Designing an antibody Fv against a PqqD family protein

A tyrosine sits at the centre of this site on a PqqD family protein from Hyphomicrobiales, between strands rich in nonpolar side chains and a helix lined with glutamates.

Target sequence: MDAVYRLGDEVSFEPVGEGAVILLLGSGQLYTCNESSLCFLRNLDGVRNVEDVAQRMAAEFEVEPATLAEDLPELIAELISEGIIVHAA

Starting Fv: VH: QVQLLESGGKLVKPGGSLRLSCAASGFDFDLFAMIWIRQAPGKGLEWISYIVDLFDFTIYADSLMGRFTISRDNAKNSLYLQMNSLRTEDTAVYYCARGGFVGNKYISRDSLGLHWGQGTLVTVSS VL: DIVMTQSPLSLPVTPGEPASISCRSSQSLLRSQRNDQLEWYLQKPGQSPQLLIYLASNRASGVPDRFSGSGSGTDFTLKISRVEAEDAGVYYCMQSVQIPRTFGGGTKVEIK

Structure prediction before any mutation:
């Protein structure tokens, strides 16, 4: 929860419907993501840790931060594994 | 149901030009990346060009040396490949392909070869 | 460019027996130390290619569970646990870690 992430180098995303489409410019790889994933990505600034991002998301979705804590580790693992996000310093 | 129908393949002389078309149906064409892939007779597959309109993103294989242009017309649900300065080594079956999203709850990955057309044969010969 | 090398080039198989196809890349396909950006395709005779496996080990929708992918980094394997007549064709691996995306030379599976 204290780790800090940022978008990977050469990653773009555009909101579409409730989620987003994500492009990795180096490989041309595309993804779609759901609403909560878009919200997570919008709140990454390379300075906020996961706890800070979770609190911002919880306020937006009107849910408890603990509810998000169940889902965020898997989401982060998937985003990391594709290179959509990376560890910041 | 997704359908991709290539057309325009024929015999042309070296140095000539040819435009291939791919008619798409059964999906929201605007939202998908589109790709051209070719296969020379008795050879393997070669990725040649890729277009994603949402991001103004187009790429070509270096082997094309600027001779081919990918484009799309979303109003007509059509993908195009303009081929100029054709060479005998451009002889191949040309496939159009659409990506397809595979994955789970949070993110889905686009596999660019999920849906393929039947192909159209281009023969470059004297 | 990443060179993808497949072996064997030709693989005759008796129906009901297993088959194994190797793919080796000239560079690691591992993205972010977690996901290998490798796909497997089957081109049946007279047909266009179809996706079998993505991210080295995940079966595409509708692909029978007799197909499995494994490996990491530069070394990958596609296995068919019990080959059926409909599995005949040419199998290709493809890397999607960088542009240009590149295919292996293919492995022709023939039913004896």
């Amino acid at each position: 929860m204290d780790a800090v992430y940022r978008l990977g180098d050469e990653v773009s995303f555009e909101p579409v419907g409730e989620g987003a489409v994500i492009l990795l410019l180096g490989s041309g790889q595309l993804y779609t993501c759901n609403e909560s994933s878009l919200c997570f990505l919008r709140n990454l600034d390379g300075v906020r840790n996961v706890e800070d991002v979770a609190q911002r998301m919880a306020a937006e979705f009107e849910v408890e931060p603990a509810t998000l804590a169940e889902d965020l580790p898997e989401l982060i693992a998937e985003l990391i594994s594709e290179g959509i996000i990376v560890h910041a310093a | 149901q997704v359908q991709l129908l290539e057309s325009g393949g024929k015999l042309v002389k070296p140095g000539g030009s040819l435009r291939l078309s791919c008619a798409a149906s059964g999906f929201d064409f605007d939202l998908f990346a589109m790709i051209w892939i070719r296969q020379a007779p008795g050879k393997g597959l070669e990725w040649i060009s890729y277009i994603v309109d949402l991001f103004d993103f187009t790429i070509y294989a270096d082997s094309l040396m600027g001779r081919f242009t990918i484009s799309r017309d979303n109003a007509k649900n059509s993908l195009y490949l303009q081929m100029n300065s054709l060479r005998t080594e451009d002889t191949a079956v040309y496939y159009c392909a659409r990506g397809g999203f595979v994955g789970n709850k949070y993110i889905s990955r686009d596999s660019l070869g999920l849906h393929w057309g039947q192909g159209t044969l281009v023969t470059v010969s004297s | 460019d990443i060179v993808m090398t497949q072996s064997p080039l030709s693989l005759p198989v008796t129906p009901g027996e297993p088959a194994s196809i190797s793919c080796r890349s000239s560079q690691s396909l591992l993205r972010s130390q977690r996901n290998d950006q490798l796909e497997w395709y089957l081109q049946k005779p007279g047909q266009s290619p179809q996706l079998l496996i993505y991210l080295a080990s995940n079966r595409a929708s509708g692909v029978p569970d007799r197909f499995s992918g494994s490996g990491s980094g530069t070394d990958f394997t596609l296995k068919i646990s019990r080959v059926e007549a409909e599995d005949a064709g040419v199998y290709y691996c493809m890397q999607s870690v960088q542009i240009p995306r590149t295919f292996g030379g293919g492995t022709k599976v023939e039913i004896k």

All structures and outcomes here are computed, not measured, and reflect how a prediction rates each interface. Numbering is sequential along each chain. Binder residues are marked heavy-chain or light-chain, and unmarked ones belong to the target. The starting Fv is the first working design.

What happens with heavy-chain Y50H plus light-chain R31M and R101H? The tyrosine hydrogen-bonds to the Gly28 backbone. Light-chain Arg31 forms a salt bridge with Glu82 and bonds to Ser27 and Tyr31, while light-chain Arg101 bonds to the Ser27 backbone.

Result: The mutant scores below the working design. Light-chain His101 keeps its bond, but the other new residues only graze the target, so lost polar contacts are the likely cost.

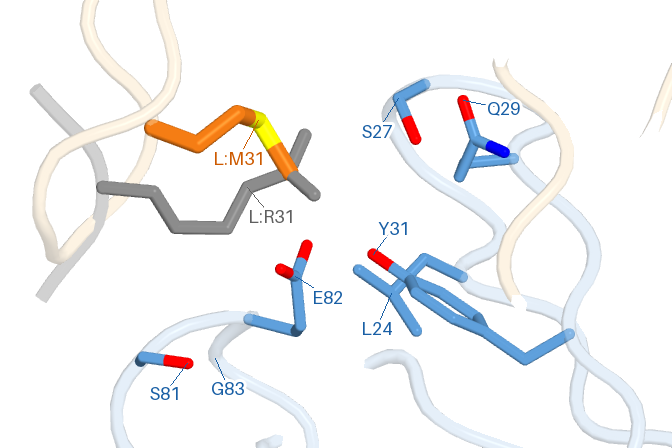
Light-chain R31M near Ser27, Tyr31 and Glu82, with the old side chain gray, the new one orange and target residues blue. In every panel, a dashed line is a polar contact in that particular model; the description keeps to bonds found in a majority of the models.

What about heavy-chain F32Y, F57Y and R109F? Heavy-chain Phe32 has no lasting contact, heavy-chain Phe57 in CDR-H2 lies against Leu23, Leu25 and Gly28, and the CDR-H3 arginine engages Gln29, Tyr31 and Glu82.

Result: Predicted affinity is higher, and this becomes the working design. Heavy-chain Tyr57 keeps the packing and adds a hydrogen bond to the Leu25 backbone. Heavy-chain Phe109 rests on Tyr31, giving up the Glu82 salt bridge. Either ring may help, but no edit is isolated.

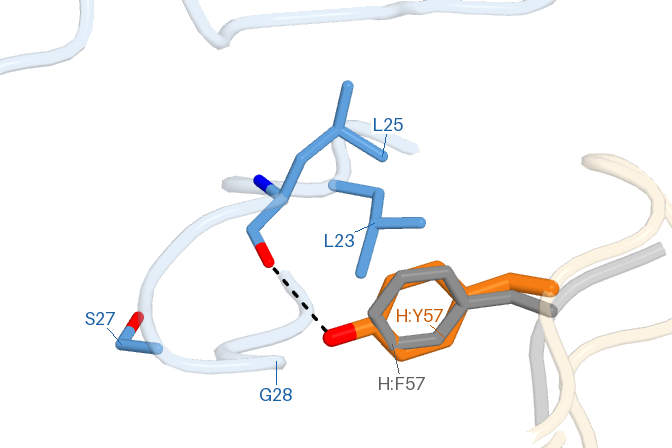
Heavy-chain F57Y beside Leu23, Leu25 and Gly28.

How do heavy-chain Y106L and light-chain I99L fare? The CDR-H3 tyrosine leans on the helix at Glu74 and Leu75, and the CDR-L3 isoleucine touches Ser27.

Result: The mutant comes out far behind in the prediction. No reliable pose emerges, so contacts cannot explain the drop.

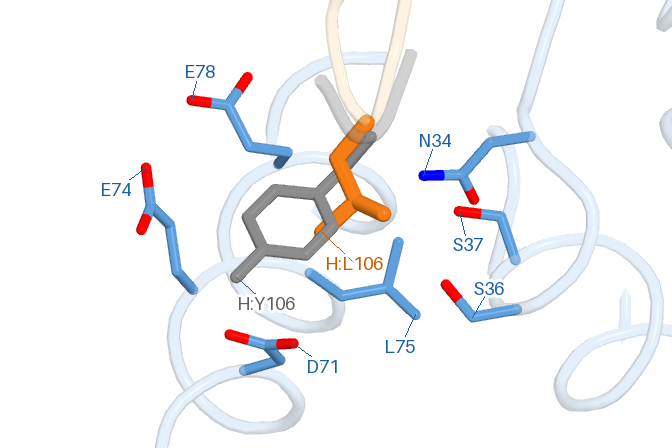
Heavy-chain Y106L near Asn34, Glu74 and Leu75.

What follows from heavy-chain Y106R and S108T? Besides its helix packing, the tyrosine pairs backbone to backbone with Asn34, as the serine does with Thr32.

Result: Predicted affinity is much lower. The threonine keeps the Thr32 bond, but the arginine retains only Leu75 packing. This spot may suit a ring more than a positive charge, despite the nearby acids.

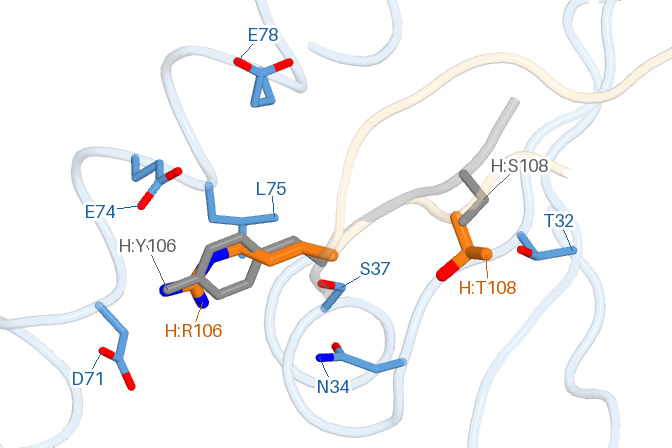
Heavy-chain Y106R and S108T with Thr32, Asn34 and Leu75.

What if heavy-chain S108M joins light-chain R31Y and R101Q? The serine pairs with Thr32, light-chain Arg31 meets Gln29 and Glu82, and light-chain Arg101 bonds to Ser27.

Result: This mutant is far inferior by the score and cannot be placed with confidence. Removing a positive charge beside Glu82 may contribute.

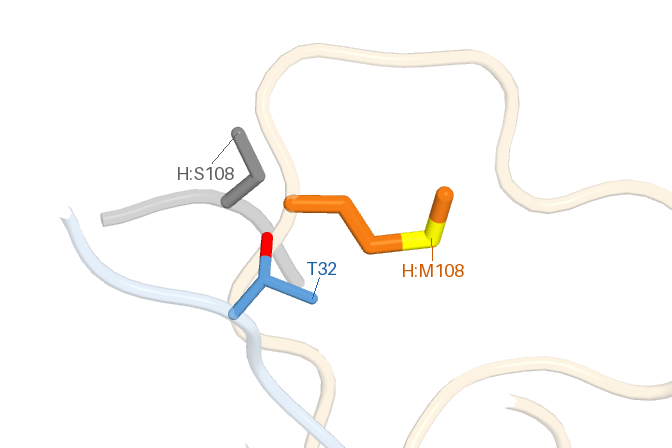
Heavy-chain S108M near Thr32, laid onto the earlier design's pose.

How about heavy-chain Y50I, Y57S and D110L? The tyrosines bond to the backbones of Gly28 and Leu25, respectively, and the aspartate's backbone bonds to Gln29 and Leu30.

Result: It scores far below the working design, with no dependable pose. Losing both tyrosines' rings and hydroxyls is one plausible cause.

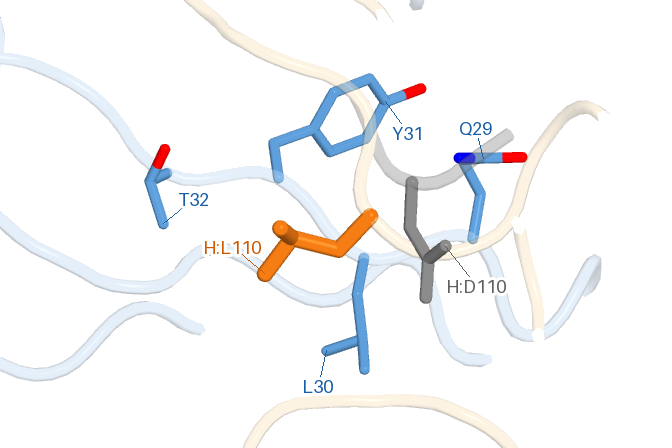
Heavy-chain D110L near Gln29 and Leu30.

What do heavy-chain K105S and light-chain I99L do? The lysine's backbone bonds to Asn34, and the isoleucine sits against Ser27.

Result: The pair comes out far behind in the prediction. The serine keeps the bond and the leucine gains contacts, but heavy-chain Tyr106 loses its packing on Glu74 and Leu75. The harm may therefore be indirect.

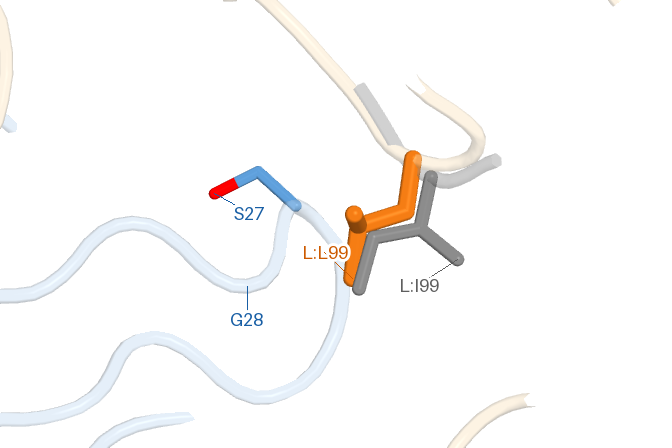
Light-chain I99L beside Ser27 and Gly28.

Where do heavy-chain L31I, N104G and D110A lead? The CDR-H1 leucine touches Val16, the asparagine bonds to Glu78, and the aspartate's backbone holds Gln29 and Leu30.

Result: Predicted affinity is lower. The alanine keeps the Leu30 pairing but loses the Gln29 bond, while the isoleucine and glycine merely brush the target. These losses apparently outweigh a new salt bridge between heavy-chain Lys105 and Glu74.

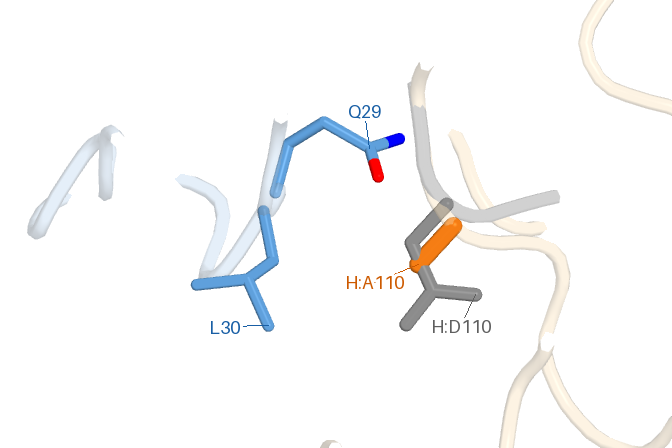
Heavy-chain D110A beside Gln29 and Leu30.

What comes of heavy-chain F55M and F101Y with light-chain Q37P? Heavy-chain Phe55 covers the strands at Ser12 to Glu14 and Val21 to Leu23. Heavy-chain Phe101 lies over Leu30, Tyr31 and Thr32, and the glutamine bonds to Gln29.

Result: By the score the mutant is far inferior, and its placement is uncertain. A flexible methionine may replace a broad ring poorly, though the other edits could matter as much.

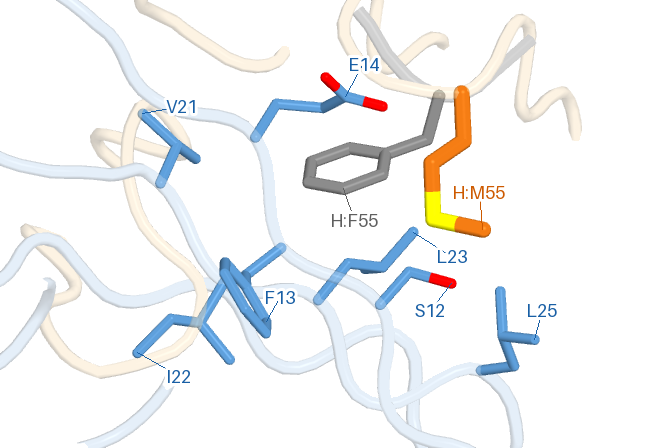
Heavy-chain F55M near Phe13, Val21 and Leu23, laid onto the earlier design's pose.

How does heavy-chain Y57M fare with light-chain I99V? The tyrosine contacts Leu23, Leu25 and Gly28, and the isoleucine touches Ser27.

Result: Predicted affinity is far lower, with no trustworthy pose. Methionine cannot supply the hydroxyl's bond to Leu25, which may be part of the reason.

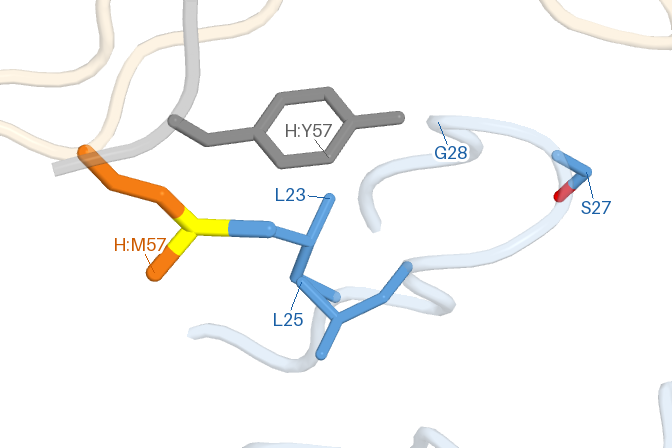
Heavy-chain Y57M near Leu23, Leu25 and Gly28.

What about heavy-chain F101V and K105Y? The phenylalanine spans Leu30 to Thr32, and the lysine's backbone bonds to Asn34.

Result: The mutant scores far below the working design. Valine may be too short to cover the strand, but there is no reliable structure to check.

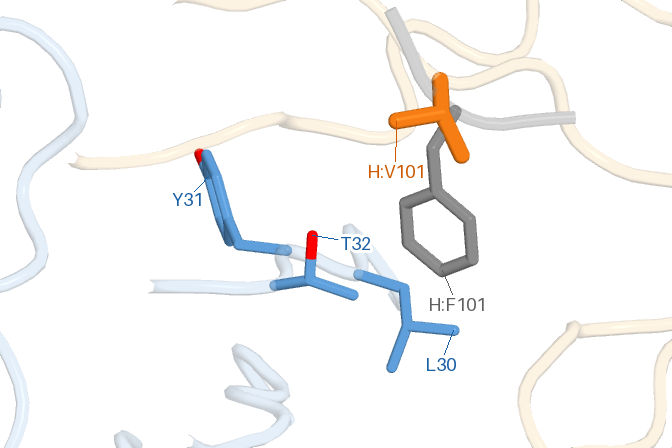
Heavy-chain F101V near Leu30, Tyr31 and Thr32.

What if heavy-chain Y57V and F101L come with light-chain S32H? The tyrosine meets Leu23, Leu25 and Gly28, the phenylalanine covers Leu30 to Thr32, and the serine touches Ser81 and bonds to Glu82.

Result: This one comes out behind in the prediction. The leucine preserves the ring's contacts, but the valine touches only Leu25 and the histidine meets Glu82 without a hydrogen bond. Those losses probably contribute.

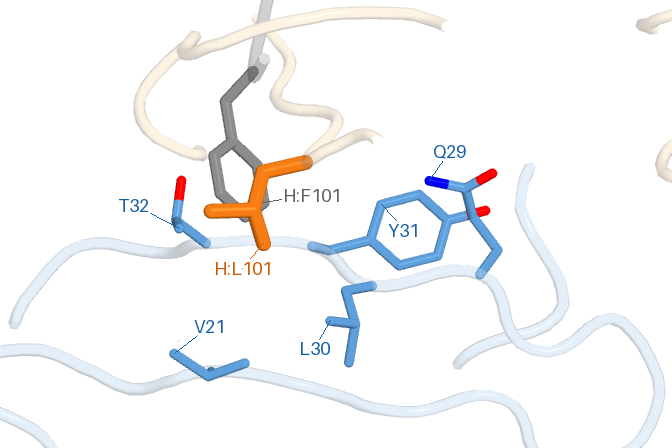
Heavy-chain F101L against Leu30, Tyr31 and Thr32.

What follows from heavy-chain F101I, N104D and F109R? In that order, the old residues cover Leu30 to Thr32, bond to Glu78 and rest on Tyr31.

Result: Predicted affinity is much lower. The arginine recovers its Glu82 salt bridge, but neither the isoleucine nor the aspartate holds a contact. Lost strand packing and repulsion from Glu78 are both plausible reasons.

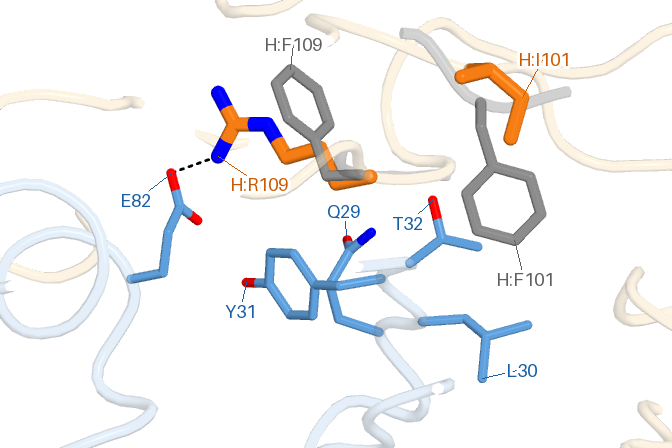
Heavy-chain F109R and F101I with Leu30, Tyr31 and Glu82.

How do heavy-chain L31S and Y106L fare? The leucine touches Val16, and the tyrosine lies on Glu74 and Leu75.

Result: The mutant is far inferior by the score and has no settled pose. Both mutants carrying heavy-chain Y106L drop sharply, which suggests the ring matters, although the edit is never made alone.

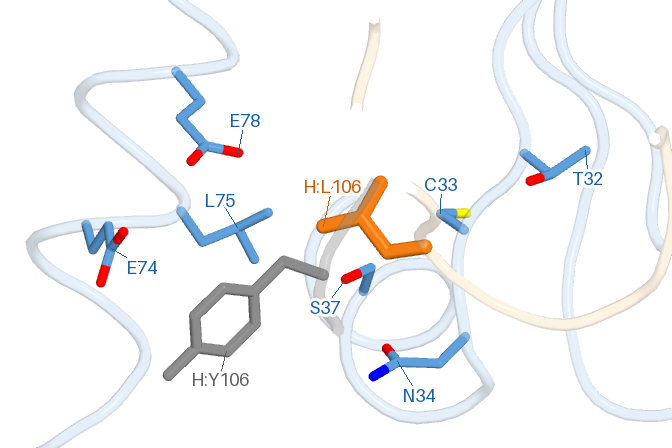
Heavy-chain Y106L near Asn34, Glu74 and Leu75.

What do heavy-chain F55Y and N104G do? The phenylalanine covers the strands around Phe13 and Ile22, and the asparagine bonds to Glu78.

Result: They come out far behind in the prediction, leaving the pose uncertain. A hydroxyl may fit badly against the strands, or glycine may loosen CDR-H3.

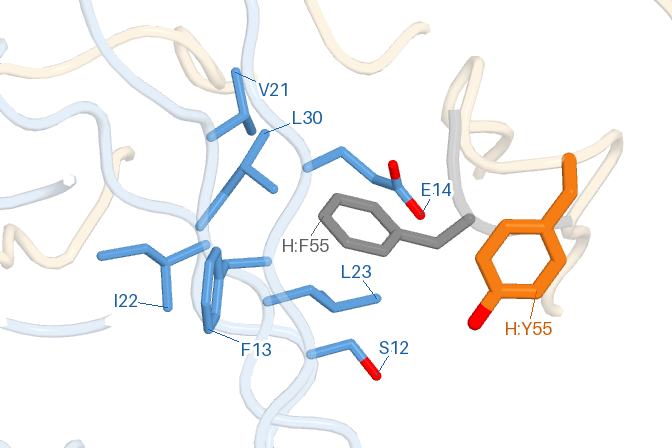
Heavy-chain F55Y near Phe13, Ile22 and Leu23, laid onto the earlier design's pose.

What happens with heavy-chain N104K and light-chain S32P? The asparagine bonds to Glu78, while the CDR-L1 serine touches Ser81 and bonds to Glu82.

Result: The mutant scores above the working design and replaces it. The new lysine lies against Glu78, and the proline just grazes Ser81. Heavy-chain Lys105 gains a salt bridge to Glu74, and its backbone and that of heavy-chain Tyr106 bond to Glu78. Added positive charge may settle CDR-H3 against the acidic helix, though the proline's share is unknown.

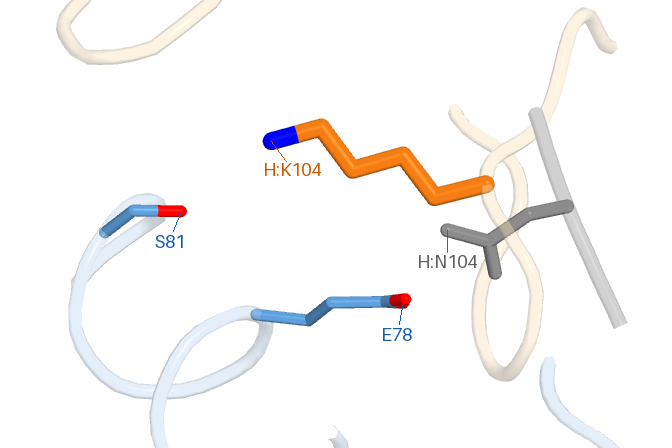
Heavy-chain N104K near Glu78 and Ser81.

The best design overall carries heavy-chain F32Y, F57Y, N104K and R109F with light-chain S32P. Its predicted affinity is higher than the starting Fv's, and its interface is modelled with confidence.

Final Fv: VH: QVQLLESGGKLVKPGGSLRLSCAASGFDFDLYAMIWIRQAPGKGLEWISYIVDLFDYTIYADSLMGRFTISRDNAKNSLYLQMNSLRTEDTAVYYCARGGFVGKKYISFDSLGLHWGQGTLVTVSS VL: DIVMTQSPLSLPVTPGEPASISCRSSQSLLRPQRNDQLEWYLQKPGQSPQLLIYLASNRASGVPDRFSGSGSGTDFTLKISRVEAEDAGVYYCMQSVQIPRTFGGGTKVEIK

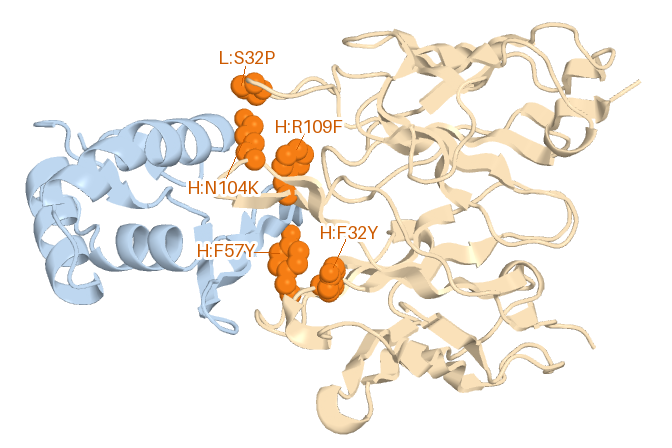
The final complex, with the target pale blue, the binder pale orange and side chains that differ from the start as orange spheres.

What does this target want from a binder? Since every mutant combines edits, single-position preferences are inferences. On the strands, the predictions favor rings: heavy-chain Phe55 and Phe101 for broad packing, heavy-chain Phe109 against Tyr31, and heavy-chain Tyr50 and Tyr57 where hydroxyls can reach the target backbone. Heavy-chain Tyr106, Ser108 and Asp110 anchor CDR-H3 through backbone pairing with Asn34, Thr32 and Leu30.

On the acidic helix, the predictions favor the heavy-chain Tyr106 ring with positive charges nearby: heavy-chain Lys104 and Lys105 by Glu78 and Glu74, and light-chain Arg31 and Arg34 by Glu82. They disfavor mutants that trade the interface rings for smaller or aliphatic side chains, remove light-chain Arg31, or put glycine or aspartate at heavy-chain position 104. An added hydroxyl appears to suit heavy-chain position 57, but accompanies large predicted losses at heavy-chain positions 55 and 101.